Mutating a minibinder against a Sce7726 family protein

The site on this Sce7726 family protein from Ramlibacter henchirensis poses a mixed chemical problem. Nonpolar side chains lie among charged residues and exposed backbone, so a partner must bury hydrophobic surface while replacing the hydrogen bonds that polar groups otherwise make with water. Nothing here has been measured: all structures and effects on binding are computed.

Target sequence: MFEELQIEHGSARVDLALIGSELQAYELKSDADDFGRLHNQIHAYNRVFDRITIVTGPLHAQGALKIVPSWWGVMCVSRNAAGALVGETLREASLHDRQDPQSIAMLLWRDEALLALQAEAEQHKTSTRATRTQLQAELARTLGLSALRTAVAQFLLNRTFSIKVPTRSAPSGGLSHPDANYLDSRFQL

Starting binder: MVSYLDDIMFVPKQNRSKGVIYARVDEEDLEEIVEEFESIMRAEYDPKTKILKLIPKGFRRRR

Predicted complex (target, then binder):
Amino acid sequence: MFEELQIEHGSARVDLALIGSELQAYELKSDADDFGRLHNQIHAYNRVFDRITIVTGPLHAQGALKIVPSWWGVMCVSRNAAGALVGETLREASLHDRQDPQSIAMLLWRDEALLALQAEAEQHKTSTRATRTQLQAELARTLGLSALRTAVAQFLLNRTFSIKVPTRSAPSGGLSHPDANYLDSRFQL
Amino acid sequence: MVSYLDDIMFVPKQNRSKGVIYARVDEEDLEEIVEEFESIMRAEYDPKTKILKLIPKGFRRRR
């Protein structure tokens, strides 16, 4: 399980995130998807991310504006005359104040939470026998929201994956043949 | 191309060099996505979690 994108003890997963000075998420809802789970996703995303954008196809774009909170961005993906997918921003994402430090701290592995506490707590003993949950809770109580966000982002950015994808230099054939059937079925375009 | 690729391209351009993109992608879609970004980003993939990490070329991690 990819822990960087798992939130709320795995009850919600984020499919697209941008991690830098802010934690940003994108929720993709094709025209084939229904919005039945969106309410729970909205709550989970608000507790963790600084900016959230829902990305829809044309059939759902206006519905999305009414369903998601006003601080959520809304993008509509469609095809232009050349057949390329383009995004149109119907509403920009804005910062909000619904984040929960405990939910943000839960993104960290045990060892990361321990290291973060040790960096802060020369005056506070941190038990090496504490559980992941105990360390995350202590970190959330010890750091303010801004410092916690910065620490979590740095640990996420420093994680390495076990497999690197090779850079291709091969000619045009692979680059010029996206799977148009997948794109059409995903967005019903 | 897959919707994740197009969404990455429409993330505000001023933010692309400031962070790393994480996306859940199926392995069969991976080649097309990596090919679209290889000129501007490096890619790492974990097939167990199906998470693609796109790192802007020249992005530096401090500390």

The 63-residue binder initially lays its first helix against target L28, V55 and L85, pairs its first strand with target D15, A17 and I19, and runs its second strand beside target F161 to V165. Each trial mutates the best design so far, called the reference.

Trial 1. Consider I to L at position 40, which is predicted to help binding. Neither isomer keeps a steady hold on the target from this point in the second helix, while binder R24 shifts its packing from target D15 to R13. Leucine generally favors helices more than isoleucine does, so the benefit may arise within the binder. L40 is carried forward.

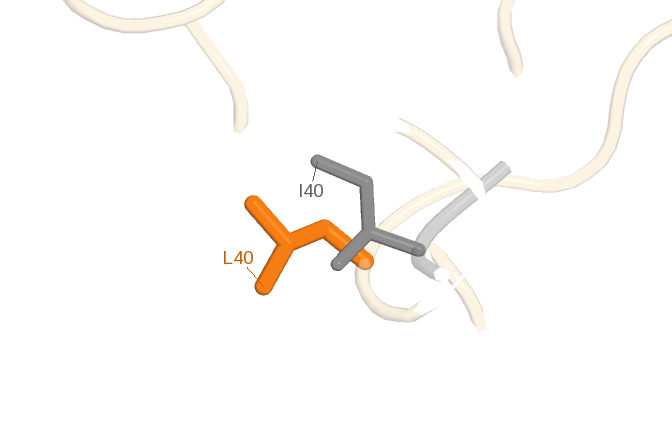
I to L at position 40, with no target residue near enough to draw; in all close-ups the old side chain is gray, the new one orange and target residues blue. These views use one predicted model apiece and draw its polar contacts as dashes; only those that persist from model to model count as bonds in the text.

Trial 2. Following S to K at position 39, the complex is predicted to be more stable. This neighboring position also lacks a steady target contact before and after, although binder M1, Y22 and T49 gain packing on target D31, F2 and E4, respectively. Lysine's greater helix propensity is a possible indirect cause. K39 joins the reference.

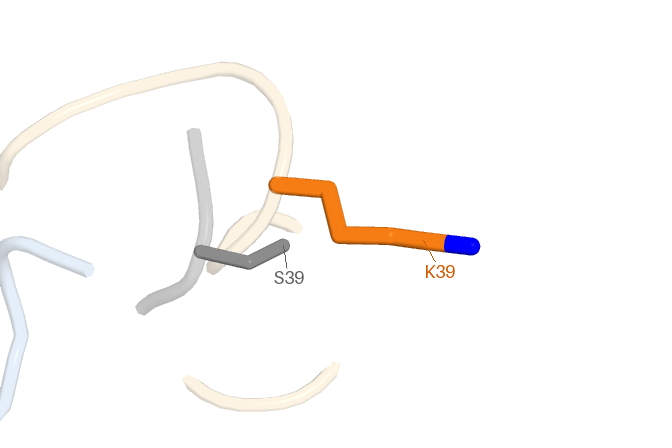
S to K at position 39, with no target residue near enough to draw.

Trial 3. For Y to F at position 22 and E to W at position 36, the computed outcome is positive for binding. In the first strand, F22 gives up the hydrogen bond to the backbone of target L156, but preserves backbone pairing with A17 and packing on F2, I19 and F161, a nonpolar setting suited to a phenyl ring. Position 36, in the second helix, has no steady contact in either form. The mutations cannot be credited separately, and both are kept.

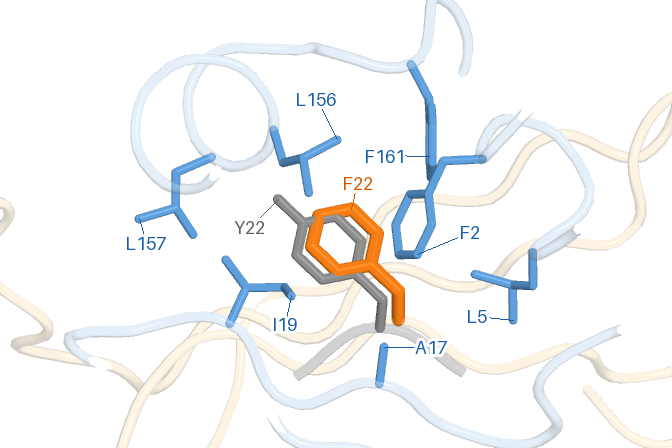
Y to F at position 22, with target F2, A17, I19, L156 and F161.

Trial 4. If Y to Q at position 45 is made, the binder is expected to bind far worse, and it can no longer be placed reliably on the target. Y45 lies in the second strand and shares a backbone hydrogen bond with target I163. Glutamine has the same backbone groups, so the missing ring may matter for holding the binder in shape. The reference stands.

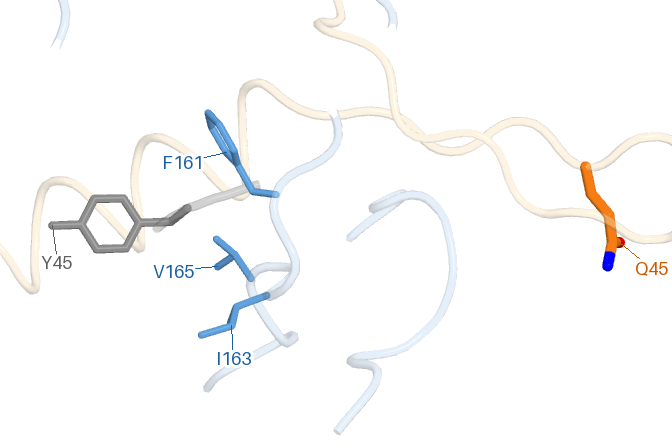
Y to Q at position 45, overlaid on the earlier pose, with target F161, I163 and V165.

Trial 5. A variant with F to M at position 10, P to A at position 12, D to N at position 46 and I to T at position 51 is predicted to bind better than the reference. The pose shifts. In the first helix, flexible M10 stays on target V77, L85, V86 and G87 and trades M75 for F187. A12 loses proline's contact with target L16 but should suit a helix better. N46 remains on target F161 and hydrogen-bonds to E4, whose negative charge would tend to repel aspartate. In the third strand, T51 retains target E4, L5 and F161 but leaves E3. Their individual contributions are unresolved, and all four are carried forward.

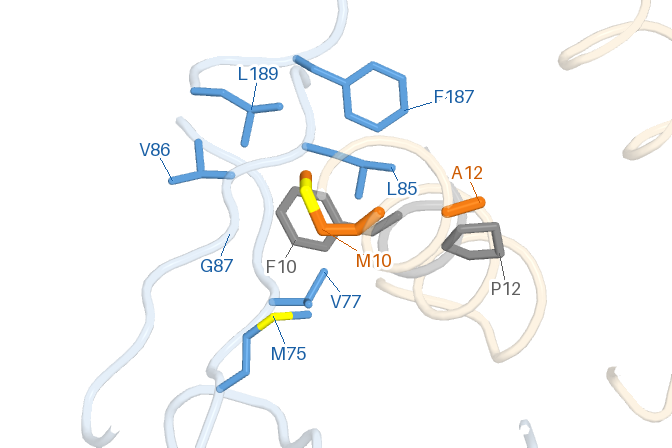
F to M at position 10 and P to A at position 12, with target M75, V77, L85 and F187.

Trial 6. Take E to V at position 35, which leaves predicted binding about the same. This second-helix residue exchanges a salt bridge with target R168 for packing on P178. Either the new contact compensates or the ion pair is worth little, as is common near solvent. E35 is retained.

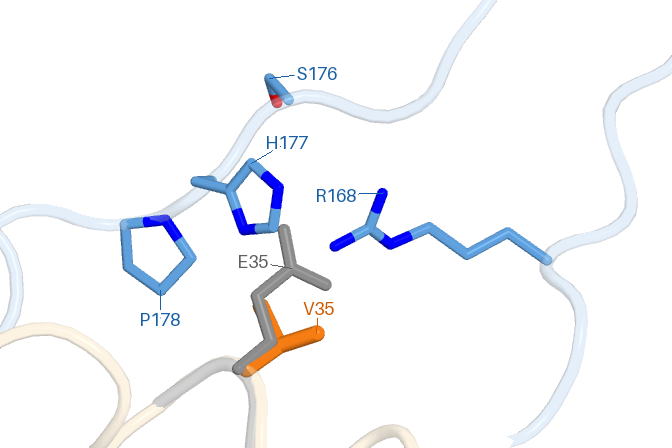
E to V at position 35, with target R168 and P178.

Trial 7. Following D to M at position 7, M to F at position 10, F to Y at position 22 and W to E at position 36, the modelled complex is about equally stable. Binder M7 extends beyond target L28 and V55 to K29, S30 and T56. F10 trades target F187 for M75, and Y22 recovers its hydrogen bond to target L156. E36 forfeits the packing on target L183 and F187 that W36 makes in the current reference. Gains and losses may cancel, and nothing is adopted.

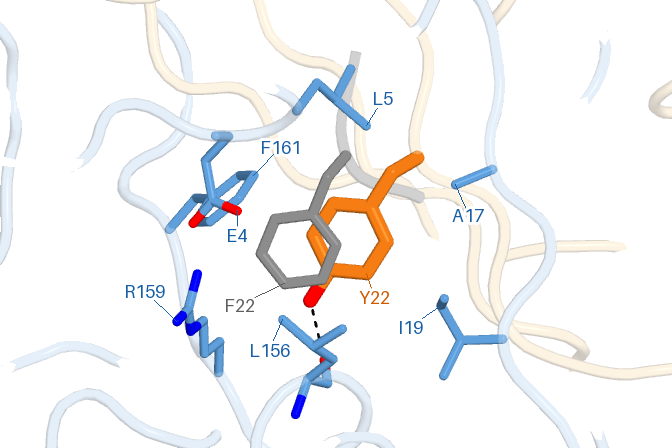
F to Y at position 22, with target L5, A17, I19, L156 and F161.

Trial 8. For I to Y at position 8, E to A at position 31, E to D at position 44 and K to Y at position 53, the computed effect on binding is negative. The pose shifts, and binder Y8 adds target L28 to its contact with L16. However, A31 cannot form the salt bridge to target R168, and the shorter D44 no longer reaches F161. Y53 leaves target F161 and the backbone of L157 and R159 for E4 and T160. Weaker engagement around F161 is a plausible cause, though no mutation is isolated. The reference is unchanged.

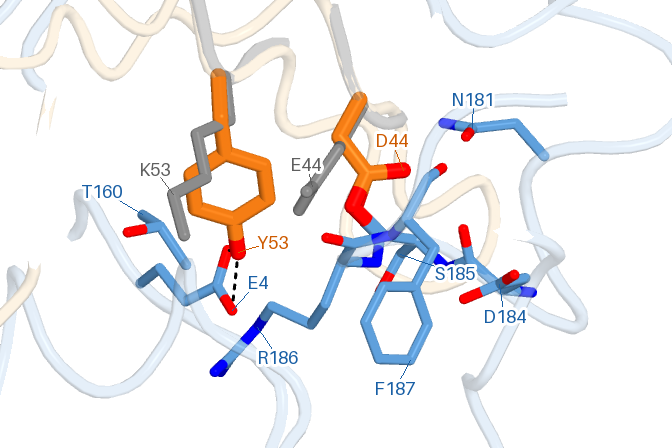
K to Y at position 53 and E to D at position 44, with the old binder overlaid on the new pose and target residues including E4 and T160.

Trial 9. If D to N at position 6, L to I at position 30, A to G at position 43 and Y to V at position 45 are combined, binding is expected to be far worse, with no dependable docked arrangement. In the reference, binder D6 pairs with target R79 and rests on L85, A43 rests on target V165, L30 has no steady contact, and Y45 only grazes the target. Removing the Y45 ring may suffice, given trial 4, but the lost charge and a more flexible strand could contribute. The variant is discarded.

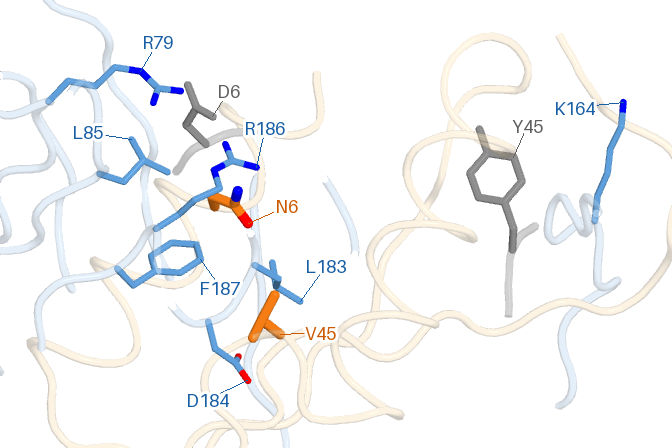
D to N at position 6 and Y to V at position 45, overlaid on the earlier pose, with target residues including R79, L85 and K164.

Trial 10. The variant carrying D to S at position 7, N to S at position 15, A to L at position 23 and K to Y at position 50 proves inferior to the reference in predicted binding. Binder S7 keeps target L28 but loses V55, and S15 keeps L18 but loses the hydrogen bond to Y26. Binder L23 touches target L16 as alanine does, while Y50 gives up a marginal contact with R13. The serines may be too short, although crowding by leucine cannot be excluded. None is kept.

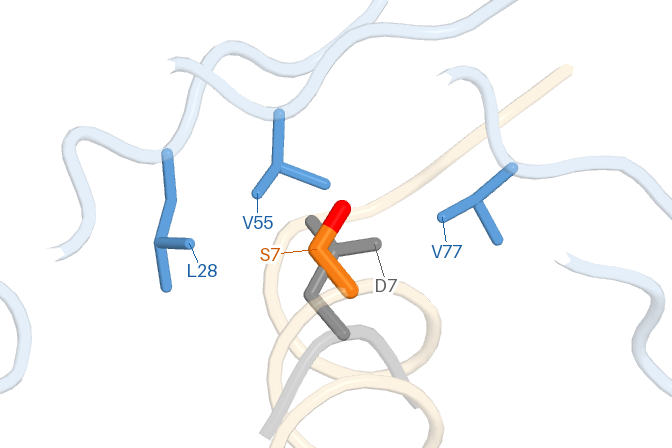
D to S at position 7, with target L28, V55 and V77.

Trial 11. Consider K to L at position 13, which is predicted to make little difference to binding. Leucine loses the salt bridge from the first helix to target D184 but preserves packing on F187 and L189. Lysine's aliphatic stem may therefore matter more than its charge. K13 stays.

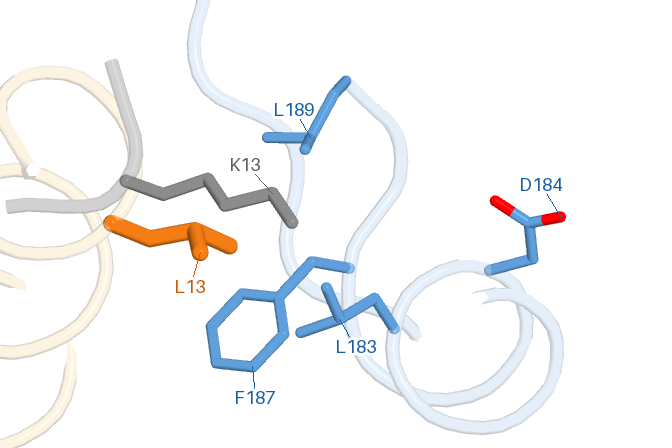
K to L at position 13, with target D184, F187 and L189.

Trial 12. Following V to N at position 20, the predicted complex is far less stable, and its geometry becomes uncertain. Binder V20 pairs through its backbone with target I19 and packs on L157. Asparagine is polar and a poorer strand former, so it probably undermines both interactions. V20 is retained.

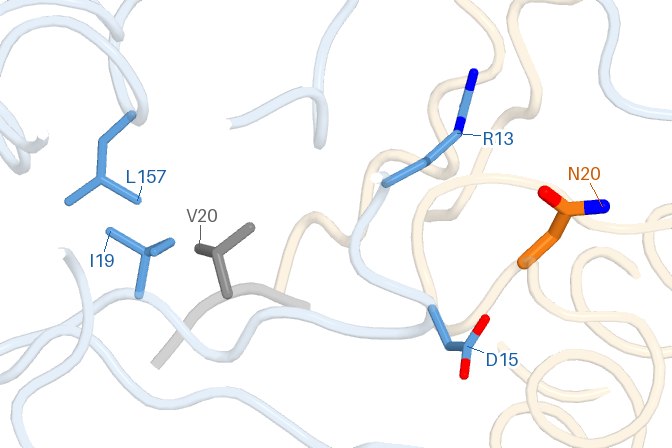
V to N at position 20, overlaid on the earlier pose, with target residues including I19 and L157.

Trial 13. For E to K at position 35 and K to E at position 50, computed binding is essentially flat. Binder K35 loses the salt bridge with target R168, and position 50 only brushes target R13 with either charge. Together with trial 6, this suggests that the E35 ion pair is dispensable. Neither reversal is adopted.

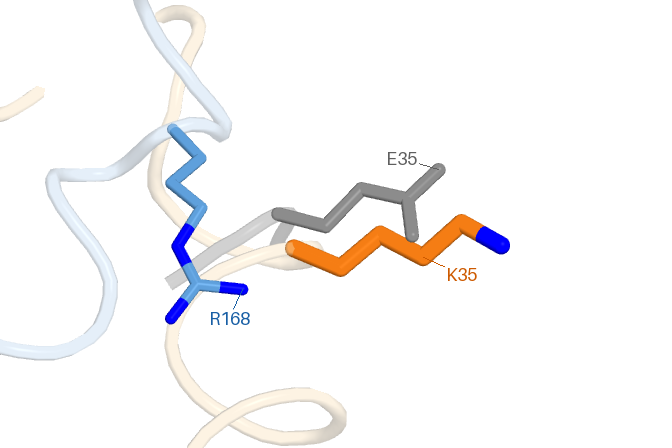
E to K at position 35, with target R168.

Trial 14. If E to K at position 27 is made, the binder is expected to bind about equally well. Neither residue engages the target steadily from the second helix, which probably explains the tolerance. The reference stands.

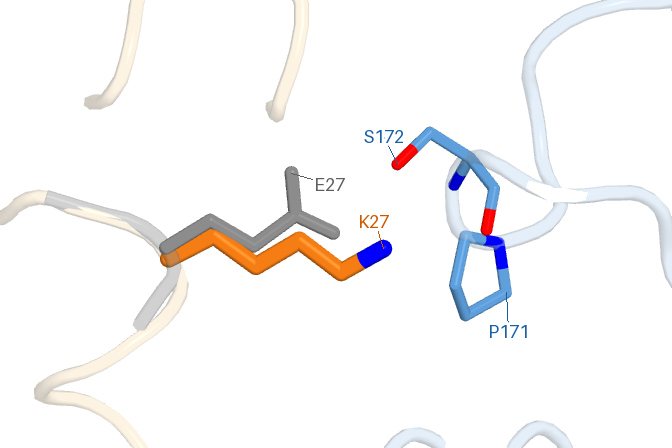
E to K at position 27, with the old binder overlaid on the new pose and target P171 and S172.

Trial 15. A variant with D to G at position 6, K to R at position 18, F to W at position 37 and Y to Q at position 45 is far inferior in predicted binding and has no well-defined placement. Glycine removes the carboxylate that pairs with target R79, whereas binder K18, F37 and Y45 make only glancing contacts in the reference. Since Q45 alone has a similar effect in trial 4, the other mutations cannot be judged. All are discarded.

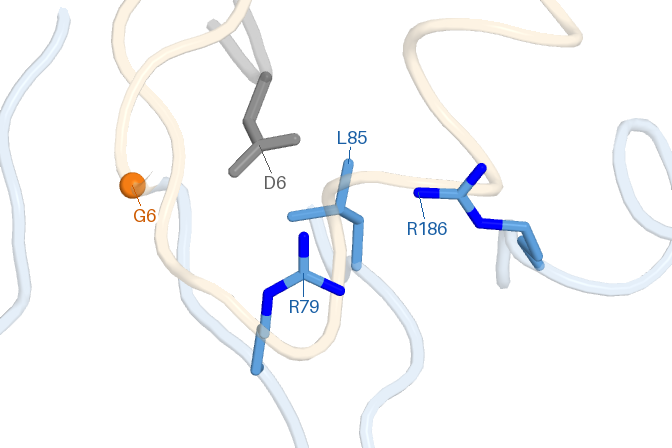
D to G at position 6, overlaid on the earlier pose, with target R79, L85 and R186.

Trial 16. Take K to P at position 53, which is predicted to hurt binding severely and leaves no trustworthy pose. From the third strand, K53 hydrogen-bonds to the backbone of target L157 and R159 and lies against F161. Proline cannot donate those bonds and may also disrupt the binder's sheet. K53 stays.

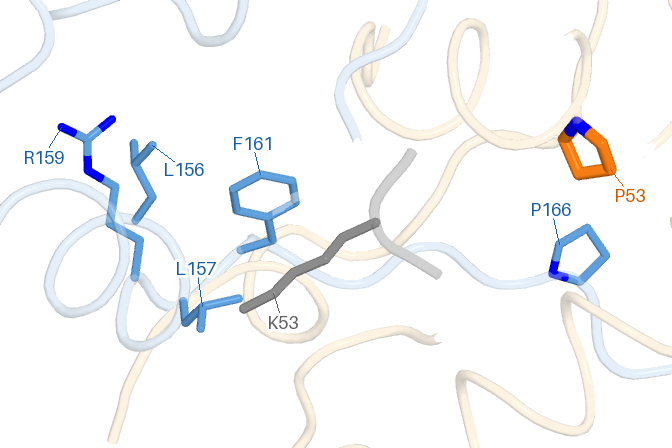
K to P at position 53, overlaid on the earlier pose, with target L157, R159 and F161.

Trial 17. Following K to R at position 13 and T to A at position 49, the modelled complex is much less stable. Despite keeping the charge, binder R13 loses target D184, F187 and L189. In a binder loop, A49 loses the packing on target E3 and E4 and the hydrogen bond to E4, instead making a backbone hydrogen bond to target R13. Because leucine is tolerated at position 13, lost packing there or the loss of threonine seems a likelier cause than the broken salt bridge. Neither mutation is kept.

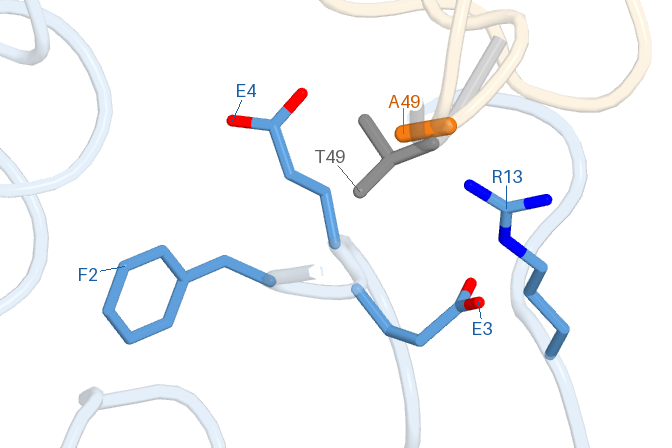
T to A at position 49, with target E3, E4 and R13.

The best design overall is that of trial 5, whose predicted binding is far better than that of the start, with a confidently modelled interface. It carries M10, A12, F22, W36, K39, L40, N46 and T51.

Final binder: MVSYLDDIMMVAKQNRSKGVIFARVDEEDLEEIVEWFEKLMRAEYNPKTKTLKLIPKGFRRRR

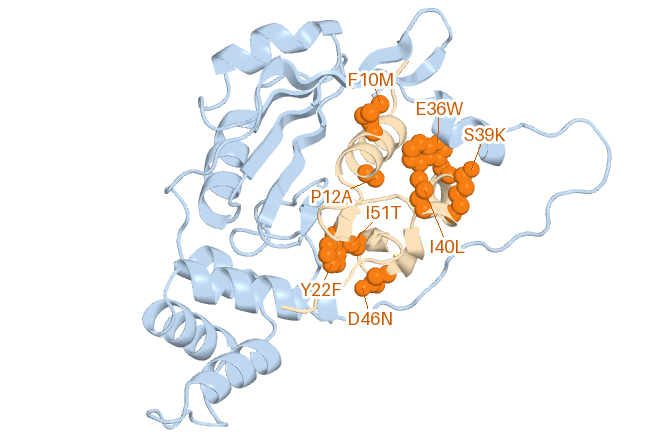
The final complex, with the target pale blue, the binder pale orange and side chains that differ from the start as orange spheres.

The predictions favor a binder that pairs its first strand with target D15, A17 and I19 and supports that pairing with nonpolar side chains: valine at position 20 against target L157, and an aromatic ring at position 22 against I19 and F161. A second hydrophobic region, spanning target V77, L85, L183, F187 and L189, accepts methionine or phenylalanine at binder position 10, tryptophan at 36, and lysine or leucine at 13.

Among polar residues, the favored design offers K53 to the backbone of target L157 and R159, N46 and T49 to target E4, N15 to target Y26, and D6 to target R79, although most of these are tested only in combination. Charge appears negotiable at binder positions 13, 27, 35 and 50. Residues with little direct contact can still matter, as the preferences for K39, L40 and especially Y45 show. The predictions argue against removing the ring at position 45, placing asparagine at 20 or proline at 53, and combining arginine at 13 with alanine at 49.